# A helical minibinder against an Arabidopsis RNase H type-1 domain-containing protein

Target sequence: MWRLWRSRNQLVFQHQNLSWQSTLKRAKDDVQEWENAQEYIQSLNHYTVREGCNNRESTHQKWEQPPMGWIKCNYDGSFNYRTQQTNSGWLIRDDKGFYKGAAQAVGGTMNNALDSELQALVMAMQHTWSQGYRKVIFEGDSKQVEELLNRKQMHFGAFNWIREAWSWRKRFEEVIFSWTPRTNNQPADMLAKSHLPQDTSFIYHYFVPNFITNALHCNHY

Starting binder sequence: NFSEKEVEEILDLYAEFLLSRAKEELRAGSSYEEIERILQDMIDGYVKEFAKEVSDEEQIERFYETLEEIKAEIMEIVELVLERR

Predicted complex (target, then binder):
């Protein structure tokens, strides 16, 4: 499974810098980093988005937090029609709306934007499953993707990607495929479009990246 | 089937996922027991998927045992963090 997906999409999860022994040794030596992460998230929770958001006529949160026991994964793909290069971005928030992480990945070359969106979804499904999440709402800003995954229409050119997403759905306890307007998916869009460092095919963001903080706060409240 | 190098790469990757999840649960205020249960459920899933690609029961058992060793080390770190609170 991991090998097949990795071979087809190149090296999304292949760039391990450290053995598991070294990774754990560093984590044990840096217990202070774990405490700093706690303080950082608490500081984010003290920021209210009401003062920093221009869309203030609505008292409803535009982005809706998932039900108790679920997480919501917002995802997006980017497609450069000139180079056919794709990138993917996604982030995870829990049933209280708290940030649980984000990721960026280099995709393969594709022929169209629909395939890049479906690739981003499949990557997000693989990553969230690997993180141990089993009840997930996957939410994107392509209505066409939502309709295809929920069997509301057919697209023969995208069928292999759709079958892959349905195969991954079976590994979860429960999955919902949801659509949201692009304005409510801005953090995922920014992750998909932001530059990755040279020789990097995958980044996991434990801390909220600075470039999405305003968009993330506007999704909250 | 996987070579020894491929198994090492898979273990390195899963260790990062297990550690990442433990950090997230500590950040969310989860208890030691909740974190251990979550990591065990993740390991059970990893082994189930690994066993689809591997027929050698001894390789599967060593894979499981290594993941349990990784979990034990992560849970030592979790305990250290919780004691400092």
């Amino acid at each position: 499974m991991w090998r097949l997906w990795r071979s087809r999409n190149q090296l999304v999860f292949q760039h391990q810098n450290l053995s598991w022994q070294s990774t754990l040794k560093r984590a044990k030596d840096d217990v202070q980093e774990w405490e700093n992460a706690q303080e950082y998230i608490q500081s984010l929770n003290h920021y209210t988005v009401r003062e920093g958001c221009n869309n203030r006529e609505s008292t409803h949160q535009k982005w809706e937090q998932p039900p108790m026991g679920w997480i919501k994964c917002n995802y997006d793909g980017s497609f450069n029609y000139r180079t056919q290069q794709t990138n993917s971005g996604w982030l995870i928030r829990d049933d209280k709306g708290f940030y649980k992480g984000a990721a960026q990945a280099v995709g393969g070359t594709m022929n169209n934007a629909l395939d890049s969106e479906l690739q981003a979804l499949v990557m997000a499904m693989q990553h969230t499953w690997s993180q141990g999440y089993r009840k997930v709402i996957f939410e994107g800003d392509s209505k066409q993707v939502e309709e295809l995954l929920n069997r509301k229409q057919m697209h023969f050119g995208a069928f292999n990607w759709i079958r892959e997403a349905w195969s991954w759905r079976k590994r979860f306890e429960e999955v919902i495929f949801s659509w949201t307007p692009r304005t409510n998916n801005q953090p995922a869009d920014m992750l998909a479009k932001s530059h990755l460092p040279q020789d990097t095919s995958f980044i996991y963001h434990y801390f909220v990246p600075n470039f999405i903080t305003n968009a993330l706060h506007c999704n909250h409240y | 089937n996987f070579s020894e190098k491929e198994v090492e790469e898979i273990l390195d990757l899963y260790a990062e996922f297990l550690l990442s999840r433990a950090k997230e649960e500590l950040r969310a205020g989860s208890s030691y027991e909740e974190i251990e249960r979550i990591l065990q459920d993740m390991i059970d899933g990893y082994v189930k998927e690994f066993a689809k690609e591997v027929s050698d029961e001894e390789q599967i058992e060593r894979f499981y045992e290594t993941l349990e060793e990784i979990k034990a080390e992560i849970m030592e770190i979790v305990e250290l963090v919780l004691e400092r609170r």

The target is an RNase H type-1 domain-containing protein from Arabidopsis, possibly a single domain of it, and the binder has 85 residues in three helices. In the starting model, binder helices 1 and 3 cover a hydrophobic strip formed by target Trp20, Leu24, Ala27 and Trp34. Helices 1 and 2 also reach the target's N-terminus and its residues around Ser130.

All structures and effects on binding described here are computer predictions, not measurements. Each variant makes one swap in the baseline, the best design up to that point.

## 1. Glu53 to Tyr

Swapping Glu53 to Tyr in binder helix 2 is predicted to leave binding about the same. The glutamate hydrogen-bonds to the backbone of target Met1, whereas the tyrosine rests against Met1 and Phe156. The binder shifts, gaining contacts with target Phe159 and Arg163 while losing others at His127, Ser130 and Gln131. These changes appear to cancel, and Glu53 stays.

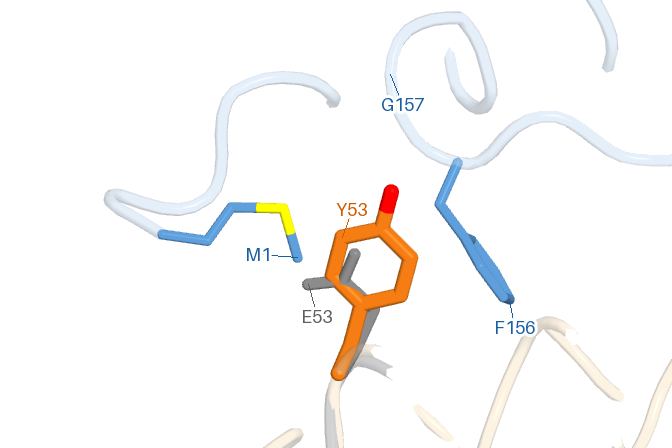
Glu53 to Tyr near target Met1 and Phe156, with the old binder laid onto the new pose, the old side chain gray, the new one orange and target residues blue. The close-ups each come from a single predicted structure, whose polar contacts are dashed; the text follows the consensus of the predictions, so the two can differ.

## 2. Glu24 to Asp

Changing Glu24 to Asp in helix 1 has little effect on predicted binding. Glutamate lies against target Lys100, while aspartate, one methylene shorter, finds no lasting partner. The lost contact seems to be worth little, and the starting design remains the baseline.

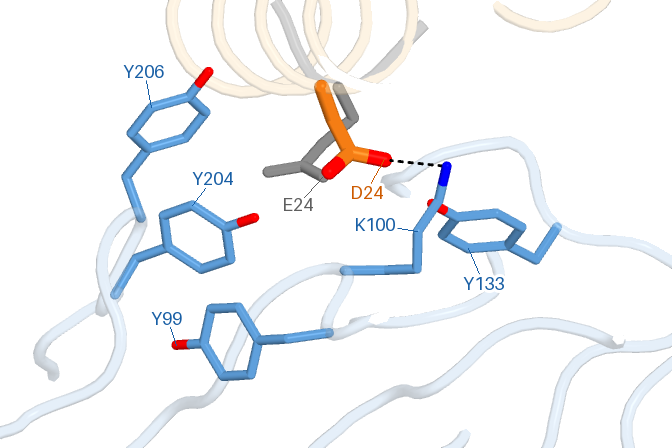
Glu24 to Asp, with target Tyr99, Lys100 and Tyr133.

## 3. Tyr14 to Leu

The swap of Tyr14 to Leu in helix 1 is predicted to boost binding greatly. Tyrosine leans on target Trp2 and hydrogen-bonds to it, whereas leucine only grazes Met154 and Phe156. The wider change is in the pose. Binder Phe17 leaves target His127 and Ser130, binder Phe2 meets target Phe156, and binder Glu9 lies against target Phe159 while forming a salt bridge with Arg163.

Since leucine contributes little contact itself, removing the bulky phenol may let helix 1 settle better on this surface. Variant 1 gains some similar contacts without benefit, so those alone are an incomplete explanation. Leu14 is carried forward.

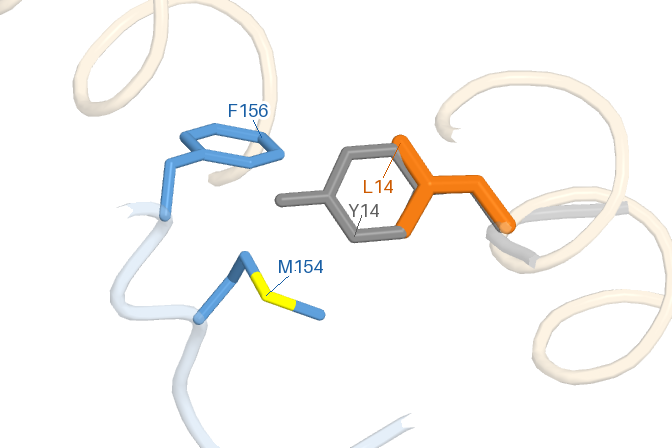
Tyr14 to Leu beside target Met154 and Phe156, with the old binder laid onto the new pose.

## 4. Phe17 to Leu

Taking Phe17 to Leu, also in helix 1, is predicted to diminish binding sharply. In the baseline, the ring nestles among target Arg151, Met154, Ile162 and Trp166. With leucine, the binder cannot be placed reliably, so its new contacts are unknown. A broad, flat ring probably fills this site in a way that a smaller, branched side chain cannot. Phe17 stays.

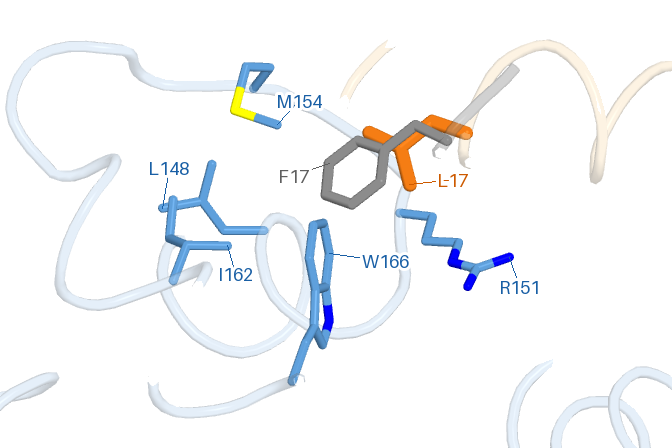
Phe17 to Leu among target Leu148, Arg151, Met154, Ile162 and Trp166.

## 5. Arg21 to Gln

A predicted boost in binding follows the swap of Arg21 to Gln in helix 1. Arginine makes only glancing contact with target Arg151, while glutamine lies along Lys152 and hydrogen-bonds to it. Binder Phe17 and Ser20 also trade contacts with target Arg151 for Lys152. A likely benefit is the removal of a positive charge beside these basic target residues. Gln21 joins the baseline.

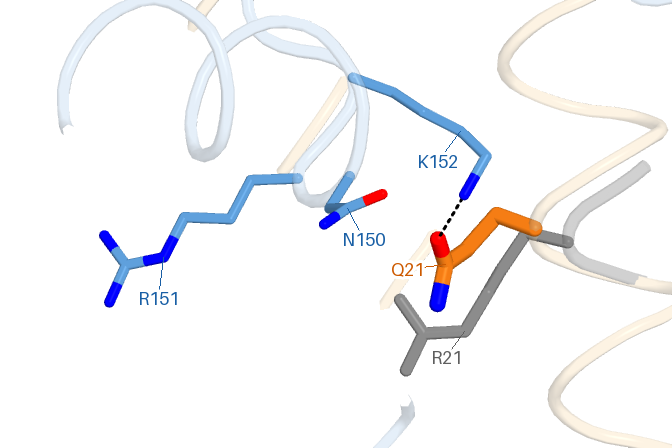
Arg21 to Gln, with target Asn150, Arg151 and Lys152.

## 6. Glu16 to Asp

Shortening Glu16 to Asp in helix 1 leaves predicted binding essentially unchanged. Both acids form a salt bridge with target Lys170, whose flexible side chain can presumably accommodate either length. The baseline keeps Glu16.

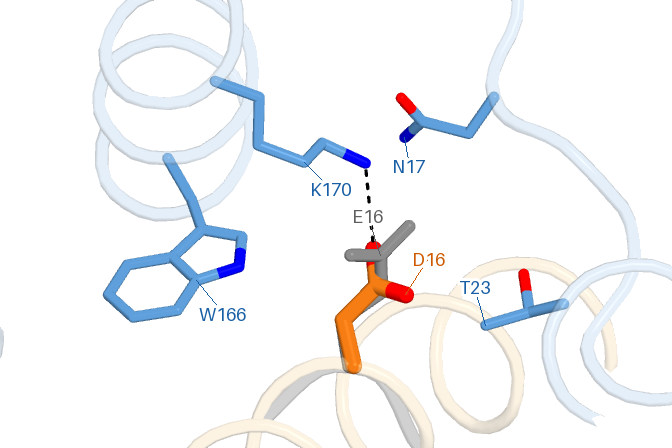
Glu16 to Asp near target Trp166 and Lys170.

## 7. Glu6 to Arg

Swapping Glu6 to Arg, early in helix 1, is predicted to boost binding. Glutamate has no consistent partner, but arginine extends across target Phe159 and hydrogen-bonds to Asn160. Further along the helix, binder Phe17 and Ser20 return to target Arg151.

Arginine's long chain and flat guanidinium group suit an aromatic surface with a polar edge. Those gains apparently outweigh the repulsion expected from nearby target Arg163. Arg6 is carried forward with Leu14 and Gln21.

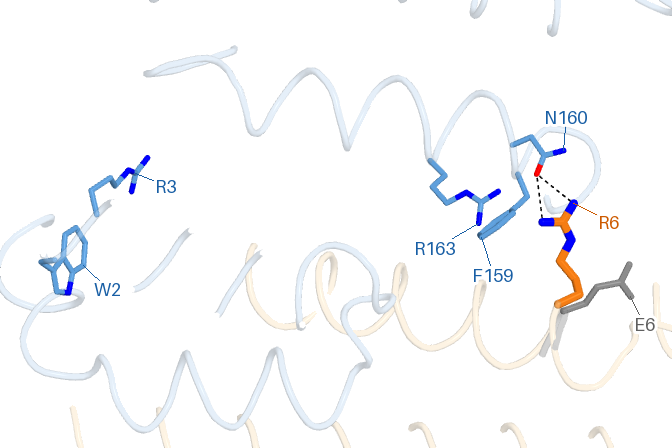
Glu6 to Arg, with target Phe159, Asn160 and Arg163.

## 8. Gln21 to Glu

Predicted binding holds steady on changing Gln21 to Glu. A hydrogen bond from helix 1 to target Arg151 becomes a salt bridge, whose attraction may be offset by the cost of stripping water from the charges. Together with variant 5, this suggests that avoiding positive charge here matters more than adding negative charge. Gln21 stays.

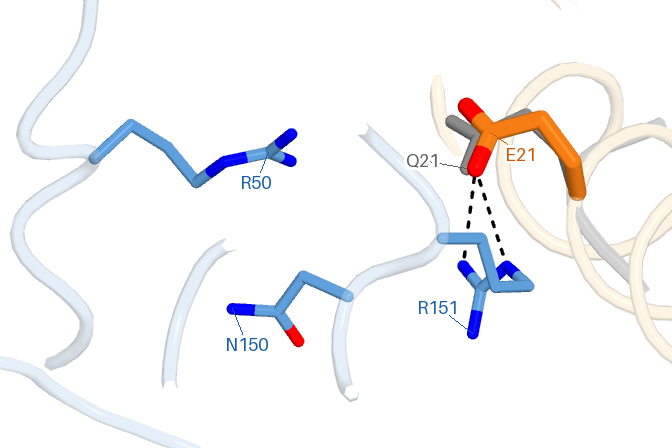
Gln21 to Glu beside target Asn150 and Arg151.

## 9. Ser20 to Asp

The swap of Ser20 to Asp in helix 1 makes no appreciable difference to predicted binding. Serine hydrogen-bonds to target Arg151 and sits against both it and Trp166. Aspartate keeps that packing and forms salt bridges with Arg151 and Arg169. The contacts do not explain the lack of gain, and Ser20 is retained.

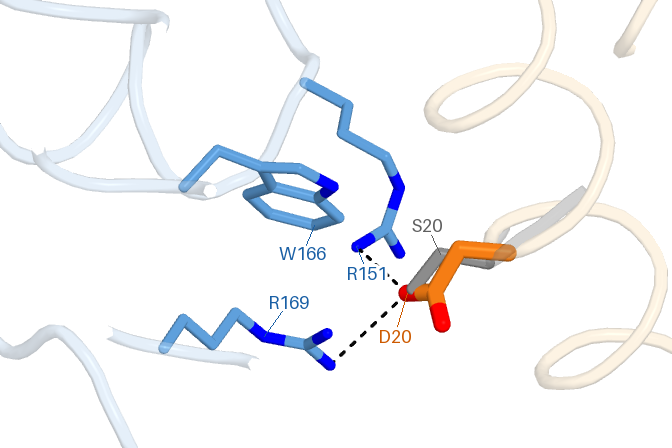
Ser20 to Asp among target Arg151, Trp166 and Arg169.

## 10. Glu73 to Val

In helix 3, changing Glu73 to Val is predicted to be neutral for binding. Either side chain touches target Leu24, although binder Leu19 loses its own contact there in the variant. Glutamate's methylene groups may already supply enough nonpolar surface. The baseline is unchanged.

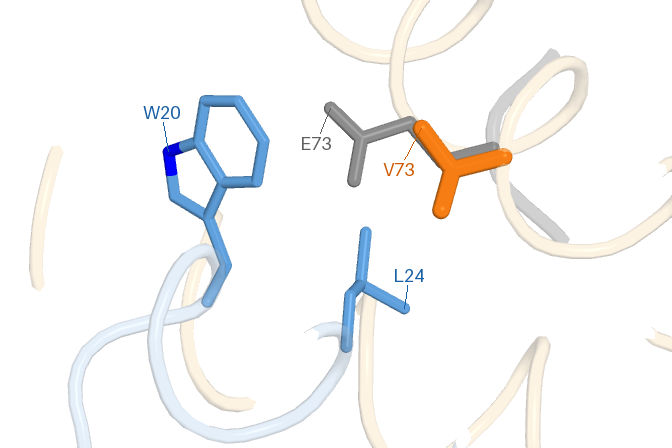
Glu73 to Val, with target Trp20 and Leu24.

## 11. Glu16 to Lys

Swapping Glu16 to Lys is predicted to diminish binding. In the current baseline, this helix 1 glutamate forms a salt bridge with target Lys170 and both touches and hydrogen-bonds to Trp166. Lysine gives up those interactions and sets a positive charge beside Lys170. Binder Ser20 also loses its hydrogen bond to target Arg151.

Because aspartate is tolerated in variant 6, charge seems more important here than exact length. Glu16 stays.

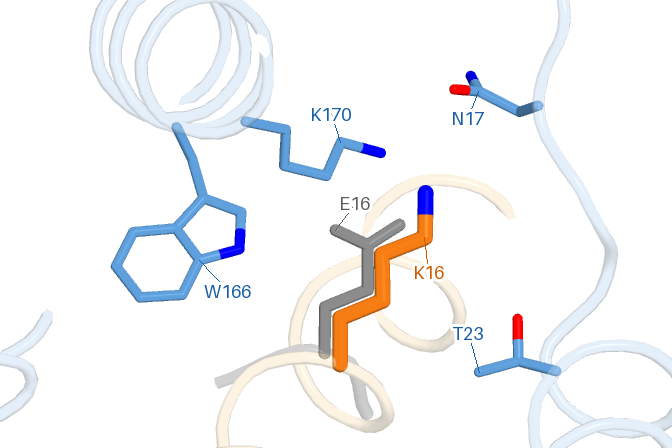
Glu16 to Lys near target Trp166 and Lys170.

## 12. Glu24 to Gln

Converting Glu24 to Gln in helix 1 gives much the same predicted binding. A salt bridge with target Arg151 gives way to a hydrogen bond with Lys152, and binder Phe17 and Ser20 likewise move their contacts to that lysine. This target loop seems to offer alternative arrangements of similar value. Glu24 is kept.

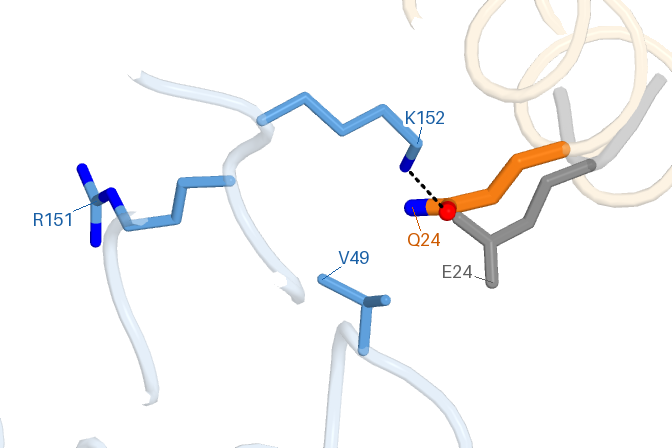
Glu24 to Gln beside target Arg151 and Lys152.

## 13. Ile77 to Val

Trimming Ile77 to Val in helix 3 scarcely alters predicted binding. Valine still reaches target Ala27, Lys28 and Trp34, so a smaller branched hydrophobic residue appears sufficient. Nearby, binder Glu73 gains a salt bridge with target Lys28, while binder Leu19 parts from target Leu24. Ile77 remains.

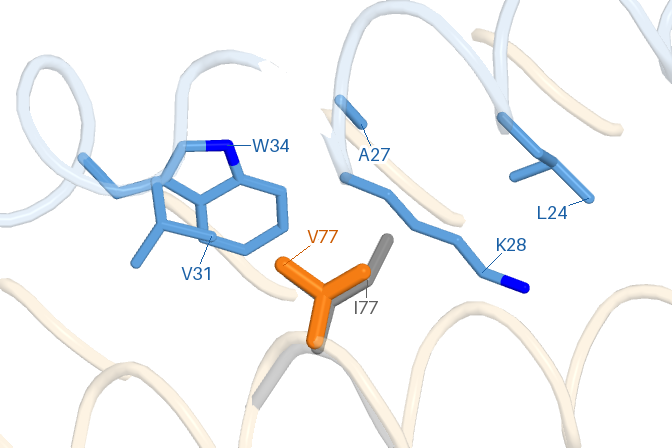
Ile77 to Val, with target Ala27, Lys28 and Trp34.

## 14. Glu53 to Ala

Binding is predicted to stay level after the swap of Glu53 to Ala in helix 2. In the present pose, glutamate only brushes target Phe156, so there is probably little to lose when alanine falls out of contact. Binder Tyr46 gains a hydrogen bond to the backbone of target Arg151 without evident benefit. The swap is not carried forward.

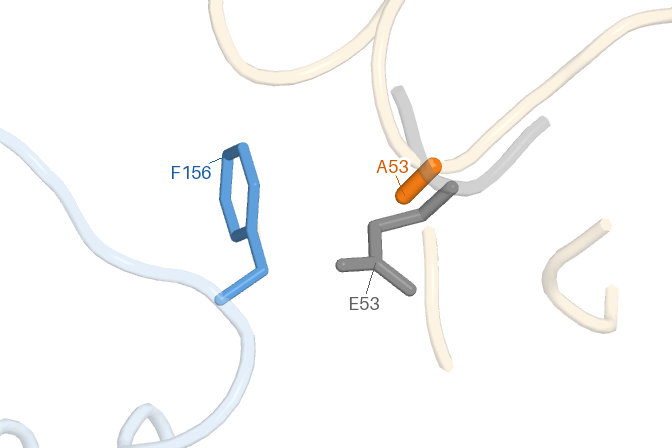
Glu53 to Ala near target Phe156.

## 15. Ser20 to Glu

Changing Ser20 to Glu is predicted neither to boost nor to diminish binding. Glutamate preserves the packing of helix 1 against target Arg151 and Trp166, but exchanges serine's hydrogen bond to Arg151 for packing and a salt bridge at Arg169. As with aspartate, added charge pairing brings no clear advantage, and Ser20 stays.

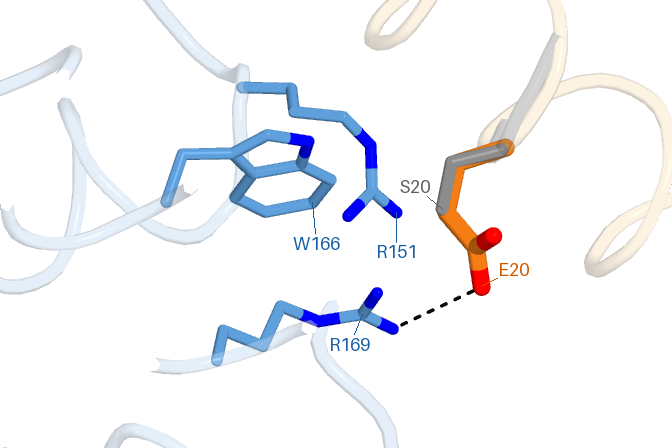
Ser20 to Glu among target Arg151, Trp166 and Arg169.

## 16. Glu24 to Asp

Made on the current baseline, the swap of Glu24 to Asp again leaves predicted binding about the same. Its surroundings differ from those in variant 2, and both acids now form a salt bridge with target Arg151. Given that glutamine also serves, neither length nor charge seems critical here. Glu24 is retained.

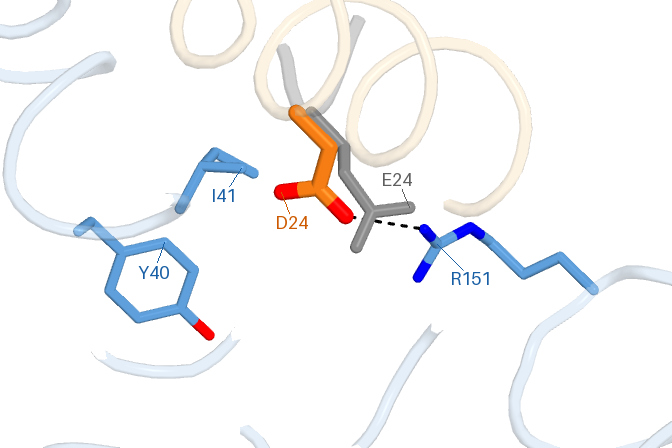
Glu24 to Asp, with target Tyr40, Ile41 and Arg151.

## 17. Asp12 to Asn

Swapping Asp12 to Asn in helix 1 produces no clear change in predicted binding. Both residues lie against target Ser19 and hydrogen-bond to the backbone of Trp20, and asparagine adds a bond to the backbone of Leu18. Recognizing this stretch of main chain apparently requires no charge. Asp12 stays.

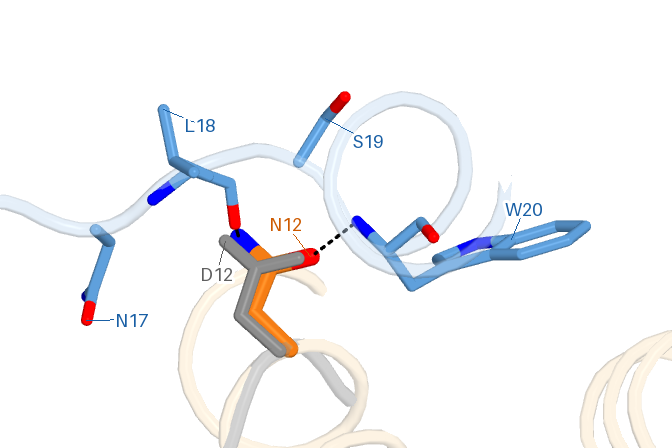
Asp12 to Asn beside target Leu18, Ser19 and Trp20.

## The resulting design

The best design overall is variant 7, which combines Tyr14 to Leu, Arg21 to Gln and Glu6 to Arg. It is predicted to bind far better than the start, and its interface is modelled with confidence.

Final binder sequence: NFSEKRVEEILDLLAEFLLSQAKEELRAGSSYEEIERILQDMIDGYVKEFAKEVSDEEQIERFYETLEEIKAEIMEIVELVLERR

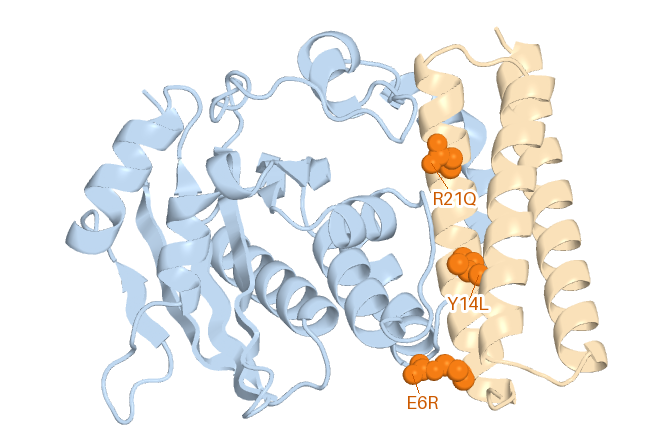
The whole final complex, with the target pale blue, the binder pale orange and the side chains that differ from the start as orange spheres.

## What this target wants from a binder

The predictions favor a binder whose helix 1 lies along target Met154, Phe156, Phe159 and Trp166. They favor an aromatic ring at binder position 17, leucine over tyrosine at 14, and an acid at 16 facing target Lys170. Arginine suits position 6, where it reaches target Phe159 and Asn160, while glutamine or glutamate suits position 21.

Binder Leu19, Ile70, Ile74, Ile77 and Val81 cover the target's hydrophobic strip from Trp20 to Trp34. Of these, only position 77 is varied, and it accepts valine. Binder positions 12, 20, 24, 53 and 73 tolerate the swaps tried, and extra salt bridges alone bring no predicted boost.

The choices to avoid, according to the predictions, are leucine at 17, tyrosine at 14, and a positive charge at 16 or 21, where the target presents basic side chains of its own.